Side-chain changes in a minibinder designed against an Rrf2 family repressor

The target was the Rrf2 family nitric oxide-sensitive transcriptional repressor of Actinomadura coerulea, represented by this sequence: MHLTQSTDLALRVLMLLGARDERRSAAELAESLRVAPQHMAKIVQRLRRDGFVSTTRGRGGGVVLAGGVTDLPVGEIVRVLEGPGEAVECDSPPCPLRGDCRLRGALRAAQEGFLASLNRVRLRELVADPTGPVLLSLAPPASAGAPSPVEEGL

The starting design was a helical minibinder of 94 residues: NRRRRRRIERAKAAVEAYKELLELILEAEARFKGSDDEADKAFIKALIYAENRLWDYIYNELAALEQEKSDEELEELFEEFDKIDEEFFKAEEQ

Predicted structure:
């Protein structure tokens, strides 16, 4: 089963924020996960829209997990991030067999099994030992200031 | 050269489609504000899903084109795409 690149990145952001230090700027997240600032900004927007993070603008601002998110089953987080689409894109372009395809039914069942397996794990378990220390090593201490111009590649 | 030109034109069309999709999302969010109807919620979720997929397509295509060869036309398109997204962000937060 394949997660979109954006969902994978969003999960990594949630894990990083959940490890220990709760507030980080989008620039710090981009640096830690080695993604372009533009892409990280979009991921943070999606996470905010879906209720997984809260954002604060300005100096001293940043991104923090919304309340209760560490207790969420991972499969439910993935379901929200991937949206209403199926694991395969039979509908893009439209499949001529729409509605009667046994392959589509089998793939939908596999997708639900995948999500059910992920629901055995909560986000807080992903950031526990031994993963937590690794996550913290990827994220230097949070910066309260503006992002470094060097990080923008100018 | 001819293949690259087609890809740039396709990316331009995708950016225009993206603008229209964002306007539709803002309109739908305003129209269905406070609605508890599951159909209204599903409609907005479908639009957001489409927006996520279209954004990813555009970003990956522009990044690949830039990595292959950068030029002023491509840089302007990338900047337009970023600006559209920033303006949408501001409008949605209000």
């Amino acid at each position: 089963m394949h997660l979109t690149q954006s969902t994978d990145l969003a999960l990594r952001v949630l894990m990083l924020l959940g490890a220990r230090d709760e507030r980080r700027s989008a620039a710090e997240l981009a640096e830690s996960l080695r993604v372009a600032p533009q892409h990280m900004a979009k991921i943070v927007q999606r996470l905010r829209r879906d209720g997984f993070v809260s954002t604060t603008r300005g100096r001293g601002g940043g991104v923090v997990l919304a309340g209760g998110v560490t207790d969420l089953p991972v499969g439910e987080i993935v379901r929200v991030l991937e949206g209403p689409g199926e694991a395969v894109e039979c509908d893009s372009p439209p499949c001529p067999l729409r509605g009667d395809c046994r392959l589509r039914g089998a793939l939908r069942a596999a997708q639900e099994g995948f999500l059910a397996s992920l629901n055995r794990v909560r986000l807080r378990e992903l950031v526990a030992d031994p993963t937590g220390p690794v996550l913290l090593s990827l994220a230097p201490p949070a910066s309260a200031g503006a992002p470094s111009p060097v990080e923008e590649g100018l | 050269n001819r293949r690259r030109r087609r890809r740039i034109e396709r990316a331009k069309a995708a950016v225009e489609a993206y603008k229209e999709l964002l306007e539709l999302i803002l309109e739908a969010e305003a129209r269905f504000k406070g609605s508890d109807d599951e159909a209204d919620k599903a409609f907005i979720k479908a639009l957001i899903y489409a927006e996520n997929r279209l954004w990813d397509y555009i970003y990956n295509e522009l990044a690949a084109l830039e990595q292959e060869k950068s030029d002023e036309e491509l840089e302007e398109l990338f900047e337009e795409f970023d600006k559209i997204d920033e303006e949408f962000f501001k409008a949605e937060e209000q």

The site centred on a basic helical stretch of the target containing Gln38, His39, Lys42, Gln45, Arg46, Arg48 and Arg49. Around it lay Ser6, Arg57 and the segment from Glu82 to Pro84. The binder met this surface mainly through its second and third helices.

Nothing here was measured experimentally; all structures and binding effects were computational predictions. Each trial introduced mutations into the best design so far, called the parent, and was compared with it. Mutations were retained only where stated.

1. Ala46Arg + Tyr59Leu was predicted to be deleterious. Both positions lay in binder helix 2, where Ala46 had made no persistent contact and Tyr59 had rested against target Gln38 and His39. The variant could not be placed reliably. Leucine may have covered that patch less well than a flat ring, or the added arginine may have been unwelcome near a basic surface.

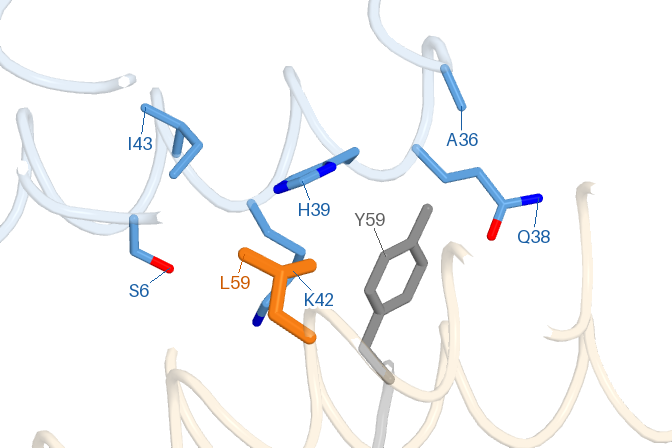
Tyr59Leu near target Gln38, His39 and Lys42, with the old side chain in gray, the new one in orange and target residues in blue. Dashes in these pictures mark polar contacts in a single prediction; the description keeps to bonds found in a majority of the models.

2. With Tyr18Phe + Glu92Met, predicted affinity decreased sharply, and the binding mode became uncertain. In the parent, Tyr18 of helix 1 hydrogen-bonded to target Lys42, while Glu92 of helix 3 formed salt bridges with target Arg48 and Arg49. Phenylalanine lacks the hydroxyl and methionine the charge, so either loss could have been responsible.

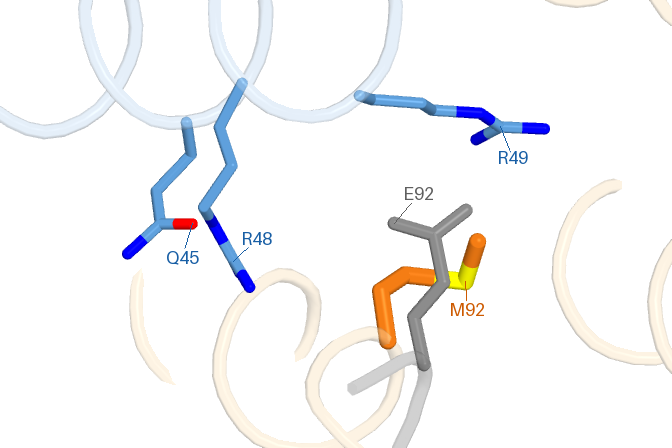
Glu92Met beside target Gln45, Arg48 and Arg49.

3. Glu51Asp + Arg53Lys, both in helix 2, was expected to reduce affinity greatly. No dependable complex emerged. Binder Glu51 had paired with target Lys42 and Arg49, whereas binder Arg53 had no stable partner. Both charges were conserved, which suggested that aspartate, one methylene shorter, might not span the same basic residues.

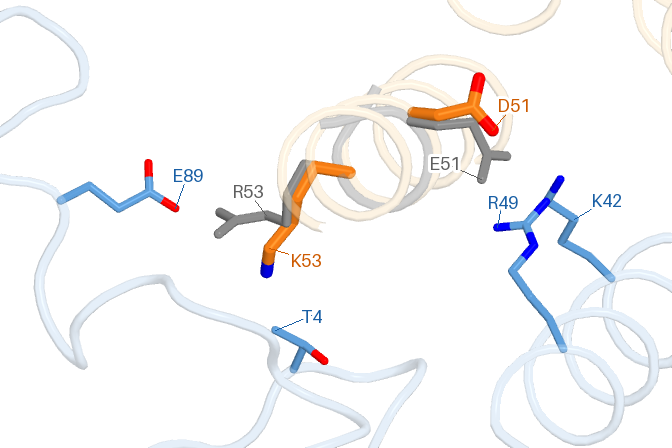
Glu51Asp + Arg53Lys superimposed on the parent's pose, near target Lys42 and Arg49.

4. Glu51Asp + Arg53Lys + Tyr59Gln + Glu93Lys was also predicted to be strongly deleterious, again without a settled placement. The additional mutations removed the ring beside target Gln38 and His39 and reversed a helix 3 charge that had paired with target Arg48 and Arg57. Since the first two mutations were already very costly, little could be inferred about the others.

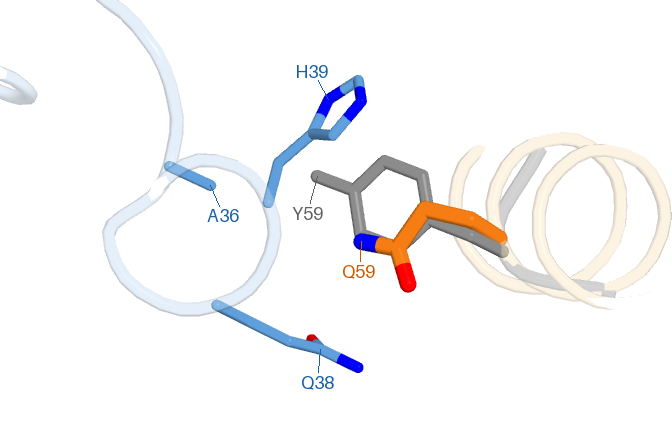
Tyr59Gln overlaid on the parent's pose, with target Ala36, Gln38 and His39.

5. Ile48Tyr + Glu66Lys was predicted to be beneficial and was carried forward. In helix 2, the new tyrosine lay against target Arg49, as isoleucine had, while position 66 made no lasting contact with either side chain. An aromatic face can stack with a guanidinium group, a plausible source of the gain, although an indirect contribution from Lys66 could not be excluded.

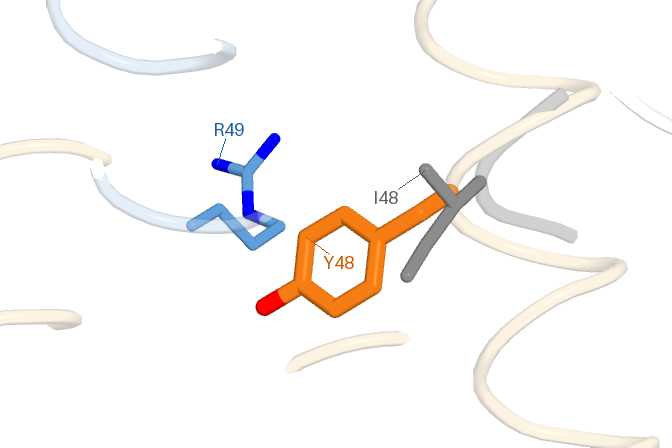
Ile48Tyr next to target Arg49.

6. Predicted affinity decreased with Tyr59Arg + Asp85Gly. Binder Arg59 still met target His39 but not Gln38, and glycine in helix 3 gave up the salt bridge to target Lys42. The binder shifted, bringing its Asn52 and Phe89 to that lysine while its Tyr18 lost hold of it. The new contacts apparently did not compensate, and glycine may also have destabilised the helix.

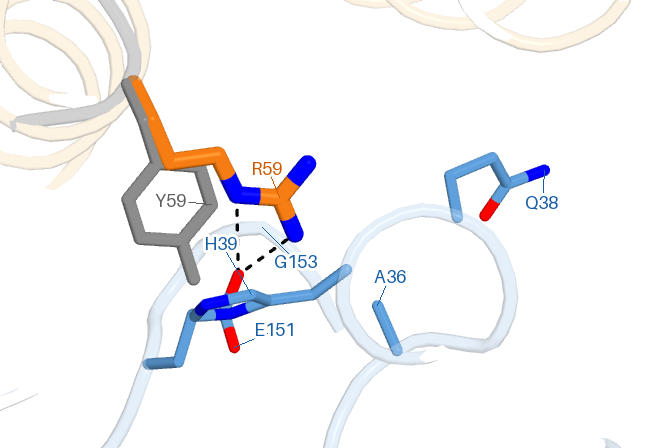
Tyr59Arg near target Gln38, His39 and Glu151, with the old binder laid onto the new pose.

7. Tyr48Gln + Trp55His + Phe89Ala + Glu92Leu was expected to reduce affinity severely. The parent's Tyr48 had covered target Arg49, its Trp55 had lain across Gln38, His39 and Lys42, and its Phe89 had met Gln45, Gly58 and Arg59. Shrinking these aromatics while removing the Glu92 salt bridges left no credible complex, and the cost could not be apportioned.

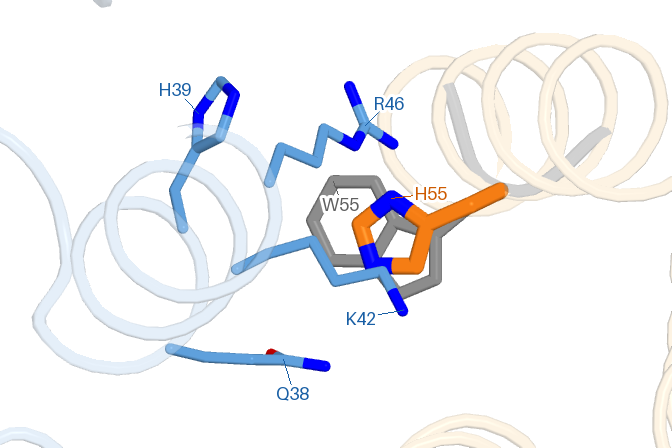
Trp55His placed on the parent's pose, among target Gln38, His39, Lys42 and Arg46.

8. For Glu51Tyr + Phe78Ser, predicted affinity decreased steeply, and the binder's position was unresolved. Tyrosine could not reproduce the salt bridges from binder Glu51 to target Lys42 and Arg49. Serine also removed a helix 3 ring that had touched target Gln38 and may have supported the binder's own fold.

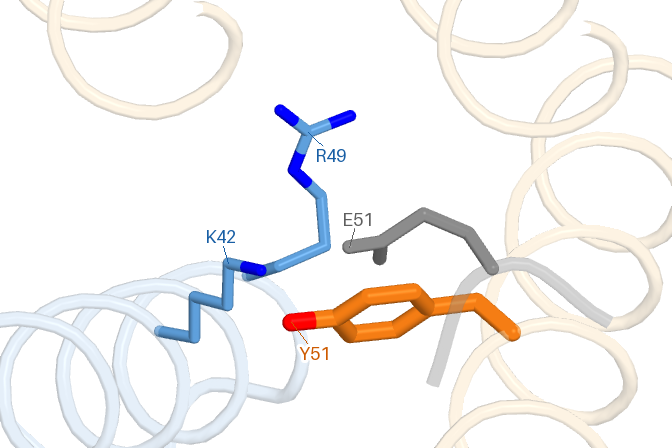
Glu51Tyr with target Lys42 and Arg49.

9. Tyr49Leu + Glu51Tyr was likewise predicted to be highly deleterious, with no trustworthy arrangement of the chains. Binder Tyr49, in helix 2, had rested on target Glu82, Gly83 and Pro84, a surface suited to a flat ring. Leucine may have fitted less well, but the mutation shared with the preceding trial pointed to the loss of Glu51 as a common cause.

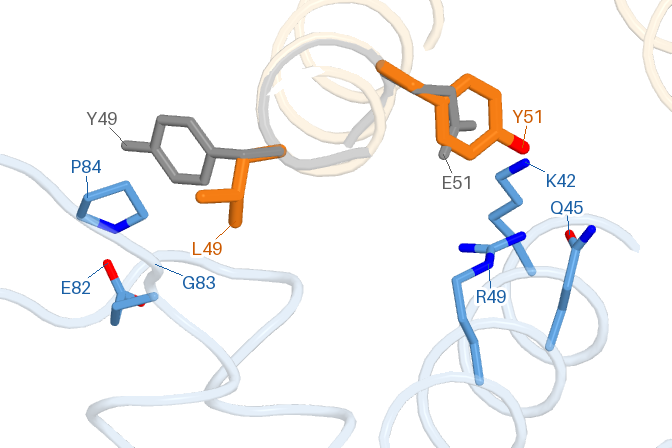
Tyr49Leu + Glu51Tyr overlaid on the parent's pose, near target Lys42, Arg49 and Glu82 to Pro84.

10. Asp82Phe + Phe89Ile, in helix 3, was expected to enhance affinity and became the new parent. Binder Phe82 stayed against target Gln38 without aspartate's hydrogen bond, and Ile89 kept the contact with Gln45 but left Gly58 and Arg59. The pose shifted: binder Asn52 gained a hydrogen bond to target Arg49, while binder Trp55 and Tyr59 moved off Gln38. Nonpolar coverage of Gln38 or the reseating itself may have helped.

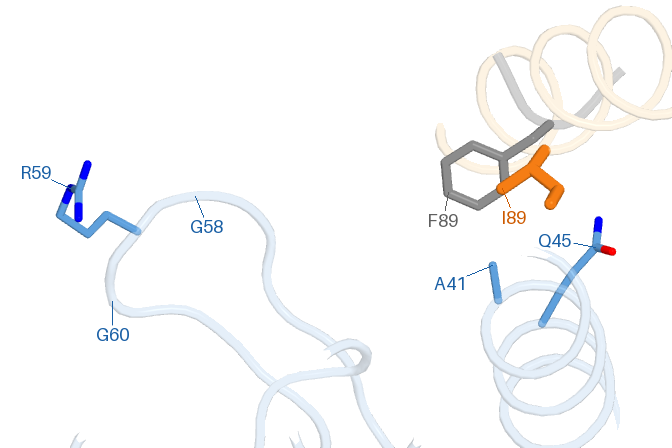
Phe89Ile near target Ala41, Gln45, Gly58 and Arg59.

11. Glu51Arg + Tyr59Leu + Asn60His + Glu93Lys produced a large decrease in predicted affinity. No binding mode could be assigned with confidence. The charge reversals affected partners of target Lys42, Arg49 and Arg57, making repulsion a likely explanation. Binder Tyr59 had by then been touching target His39 and hydrogen-bonding to Glu151, whereas binder Asn60 had only grazed target Gln5.

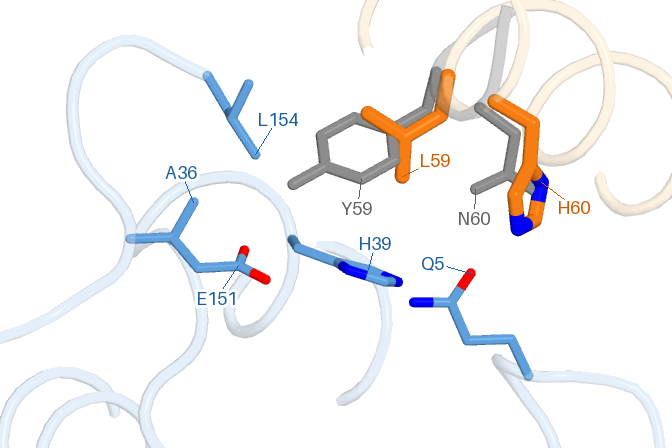
Tyr59Leu + Asn60His superimposed on the parent's pose, with target Gln5, His39 and Glu151.

12. Tyr48Asn + Tyr59His was predicted to be markedly deleterious, leaving the complex poorly defined. Asparagine removed the ring beside target Arg49, and histidine offered less surface and reach toward target His39 and Glu151. Both replacements could still form hydrogen bonds, suggesting that size and shape mattered at one or both positions.

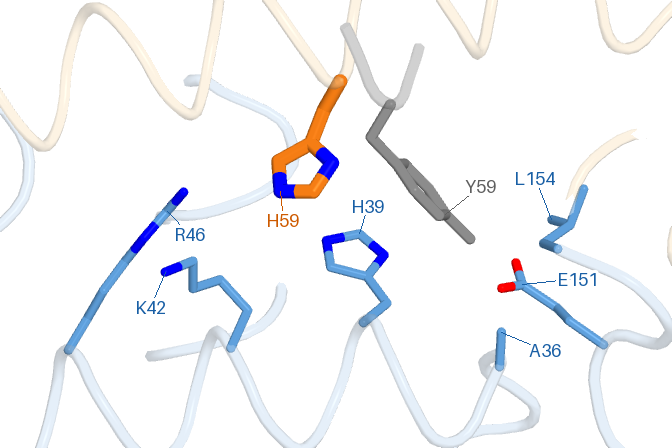
Tyr59His laid onto the parent's pose, near target His39, Glu151 and Leu154.

13. Asp56Gly + Tyr59Gln + Asp85Met + Glu93Arg was expected to reduce affinity substantially and gave no reliable placement. Binder Asp56, in helix 2, had bonded to target Ser6 and Arg46, binder Asp85 to Lys42, and binder Glu93 to Arg57. Removing these acids, together with the Tyr59 ring, probably eroded much of the complementarity to the basic site.

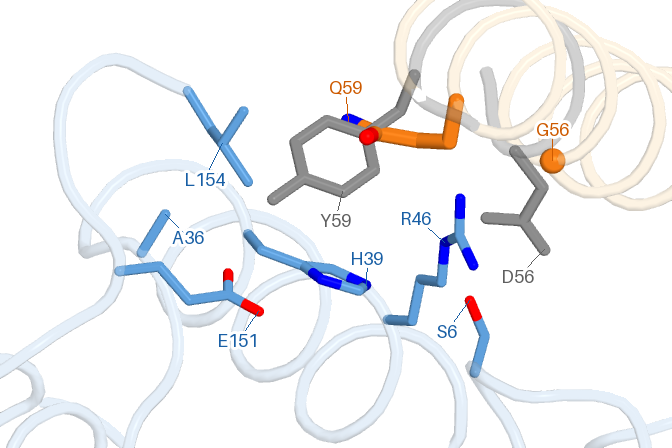
Tyr59Gln + Asp56Gly overlaid on the parent's pose, with target Ser6, His39 and Arg46.

14. With Asp56Glu + Ala63Met + Phe82Tyr + Phe88Trp, predicted affinity decreased. The longer Glu56 reached target Gln5 and the Ser6 backbone but lost the salt bridge to Arg46, and binder Asn52 lost its backbone hydrogen bond with that arginine. Binder Tyr82 still met target Gln38, Met63 found no partner, and Trp88, like phenylalanine, only skimmed Lys42, Gln45 and Arg49. Poorer engagement of target Arg46 seemed the likeliest cause.

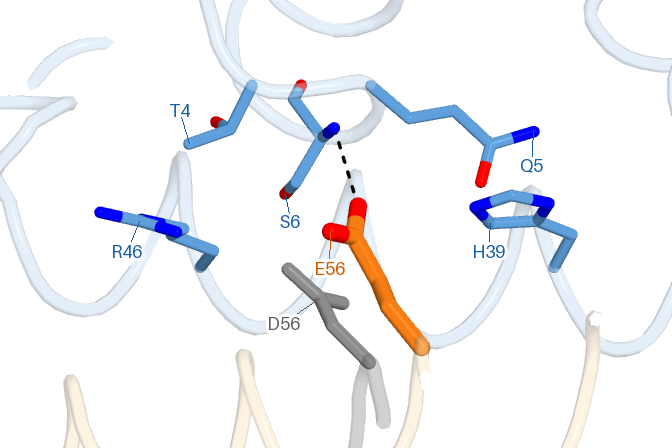
Asp56Glu among target Gln5, Ser6 and Arg46.

15. Lys66Arg + Glu92Asn was predicted to be deleterious. Binder Lys66 had by this stage hydrogen-bonded to the backbone of target Gly153, which arginine did not. The short, neutral Asn92 lost glutamate's contacts with target Gln45, Arg48 and Arg49, and neighbouring Glu93 released target Arg57. This suggested that the end of helix 3 depended on a long acidic anchor.

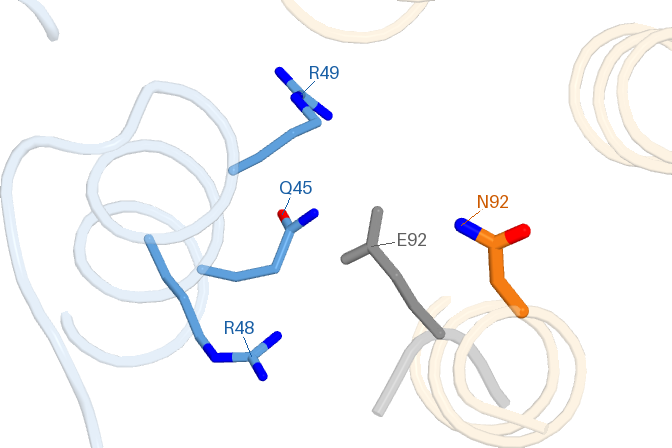
Glu92Asn near target Gln45, Arg48 and Arg49.

16. Asp56Glu + Tyr59Phe + Lys66Ile + Phe82Met was expected to reduce affinity considerably. Binder Glu56 again turned to target Gln5 and Ser6 at the expense of Arg46. Binder Phe59 kept target His39 but could not bond to Glu151, Ile66 lost Gly153, and Met82 remained against Gln38. The binder also moved, costing its Asn52 hydrogen bonds to target Arg46 and Arg49, so several polar losses may have accumulated.

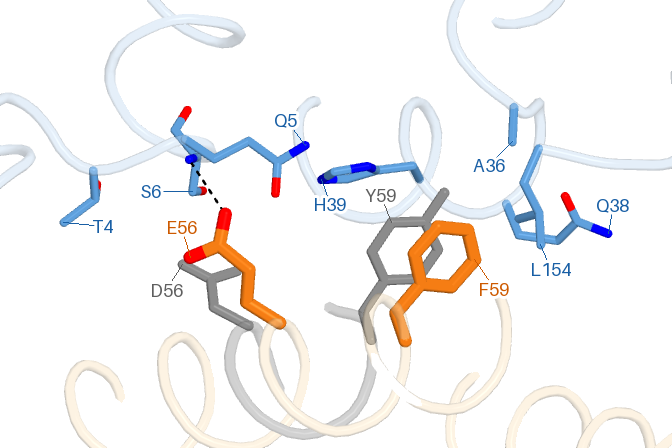
Asp56Glu + Tyr59Phe with target Gln5, Ser6, His39 and Leu154.

17. Predicted affinity decreased greatly with Trp55Asp + Gln94Glu. In helix 2, Asp55 bonded to target Ser6 and Lys42, but the indole's coverage of His39 and Lys42 was gone. The binder shifted toward target Thr4 and Gln5, and its Glu51 lost target Arg49. As terminal Gln94 had merely brushed target Arg57, the tryptophan was probably the important loss, and a new salt bridge did not make up for it.

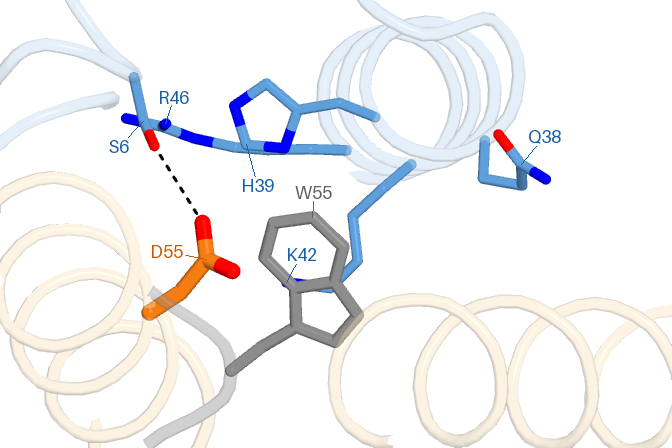
Trp55Asp near target Ser6, His39, Lys42 and Arg46.

18. Ser70Gly + Phe78Ile + Glu86Ser + Phe88Trp was predicted to be beneficial and was retained. In helix 3, Ile78 reached target Leu154, where the parent's phenylalanine had made no sustained contact. Binder Ile89 and Glu92 also settled against target Lys42 and Arg49, respectively. Loop position 70 and helical position 86 remained off the target, and Trp88 stayed marginal. The new hydrophobic contact offered an explanation, but no mutation was tested alone.

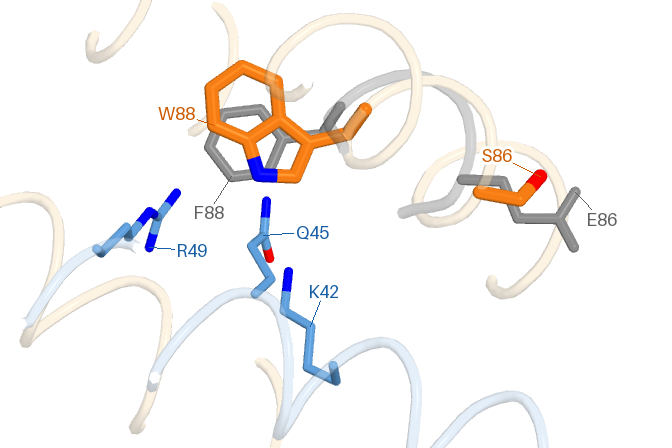
Phe88Trp + Glu86Ser near target Lys42, Gln45 and Arg49.

The best design overall came from trial 18 and carried Ile48Tyr + Glu66Lys + Ser70Gly + Phe78Ile + Asp82Phe + Glu86Ser + Phe88Trp + Phe89Ile. Its interface was modelled with confidence, and its predicted affinity was far higher than at the start. Its sequence was: NRRRRRRIERAKAAVEAYKELLELILEAEARFKGSDDEADKAFIKALYYAENRLWDYIYNELAALKQEKGDEELEELIEEFFKIDSEWIKAEEQ

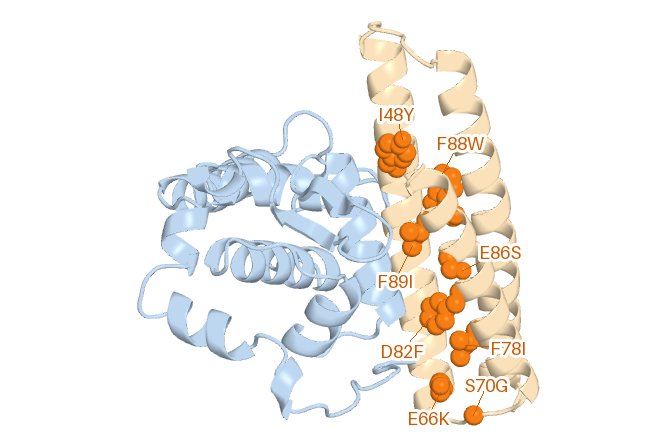
The final complex, with the target in pale blue, the binder in pale orange and side chains differing from the start as orange spheres.

Taken together, the predictions favoured acidic side chains of suitable length against the target's basic helix. Binder Glu51 paired with target Lys42 and Arg49, binder Asp56 with Arg46, binder Asp85 with Lys42, and binder Glu92 with Arg48 and Arg49. Binder Tyr18 and Asn52 added hydrogen bonds to target Lys42 and Arg46, respectively.

The predictions also favoured large aromatics along helix 2: binder Tyr48 against target Arg49, binder Tyr49 over Glu82 to Pro84, binder Trp55 across His39 and Lys42, and binder Tyr59 beside His39. Nonpolar residues completed the interface, with binder Phe82 against target Gln38, binder Ile89 against Ala41 and Lys42, and binder Tyr59, Leu62, Ala63, Ile78 and Phe82 gathered around target Leu154.

Because mutations were always combined, these preferences remained inferences. The changes the predictions disfavoured were neutralising or reversing those acids, shortening Glu51, lengthening Asp56, and replacing the helix 2 aromatics with smaller or charged side chains.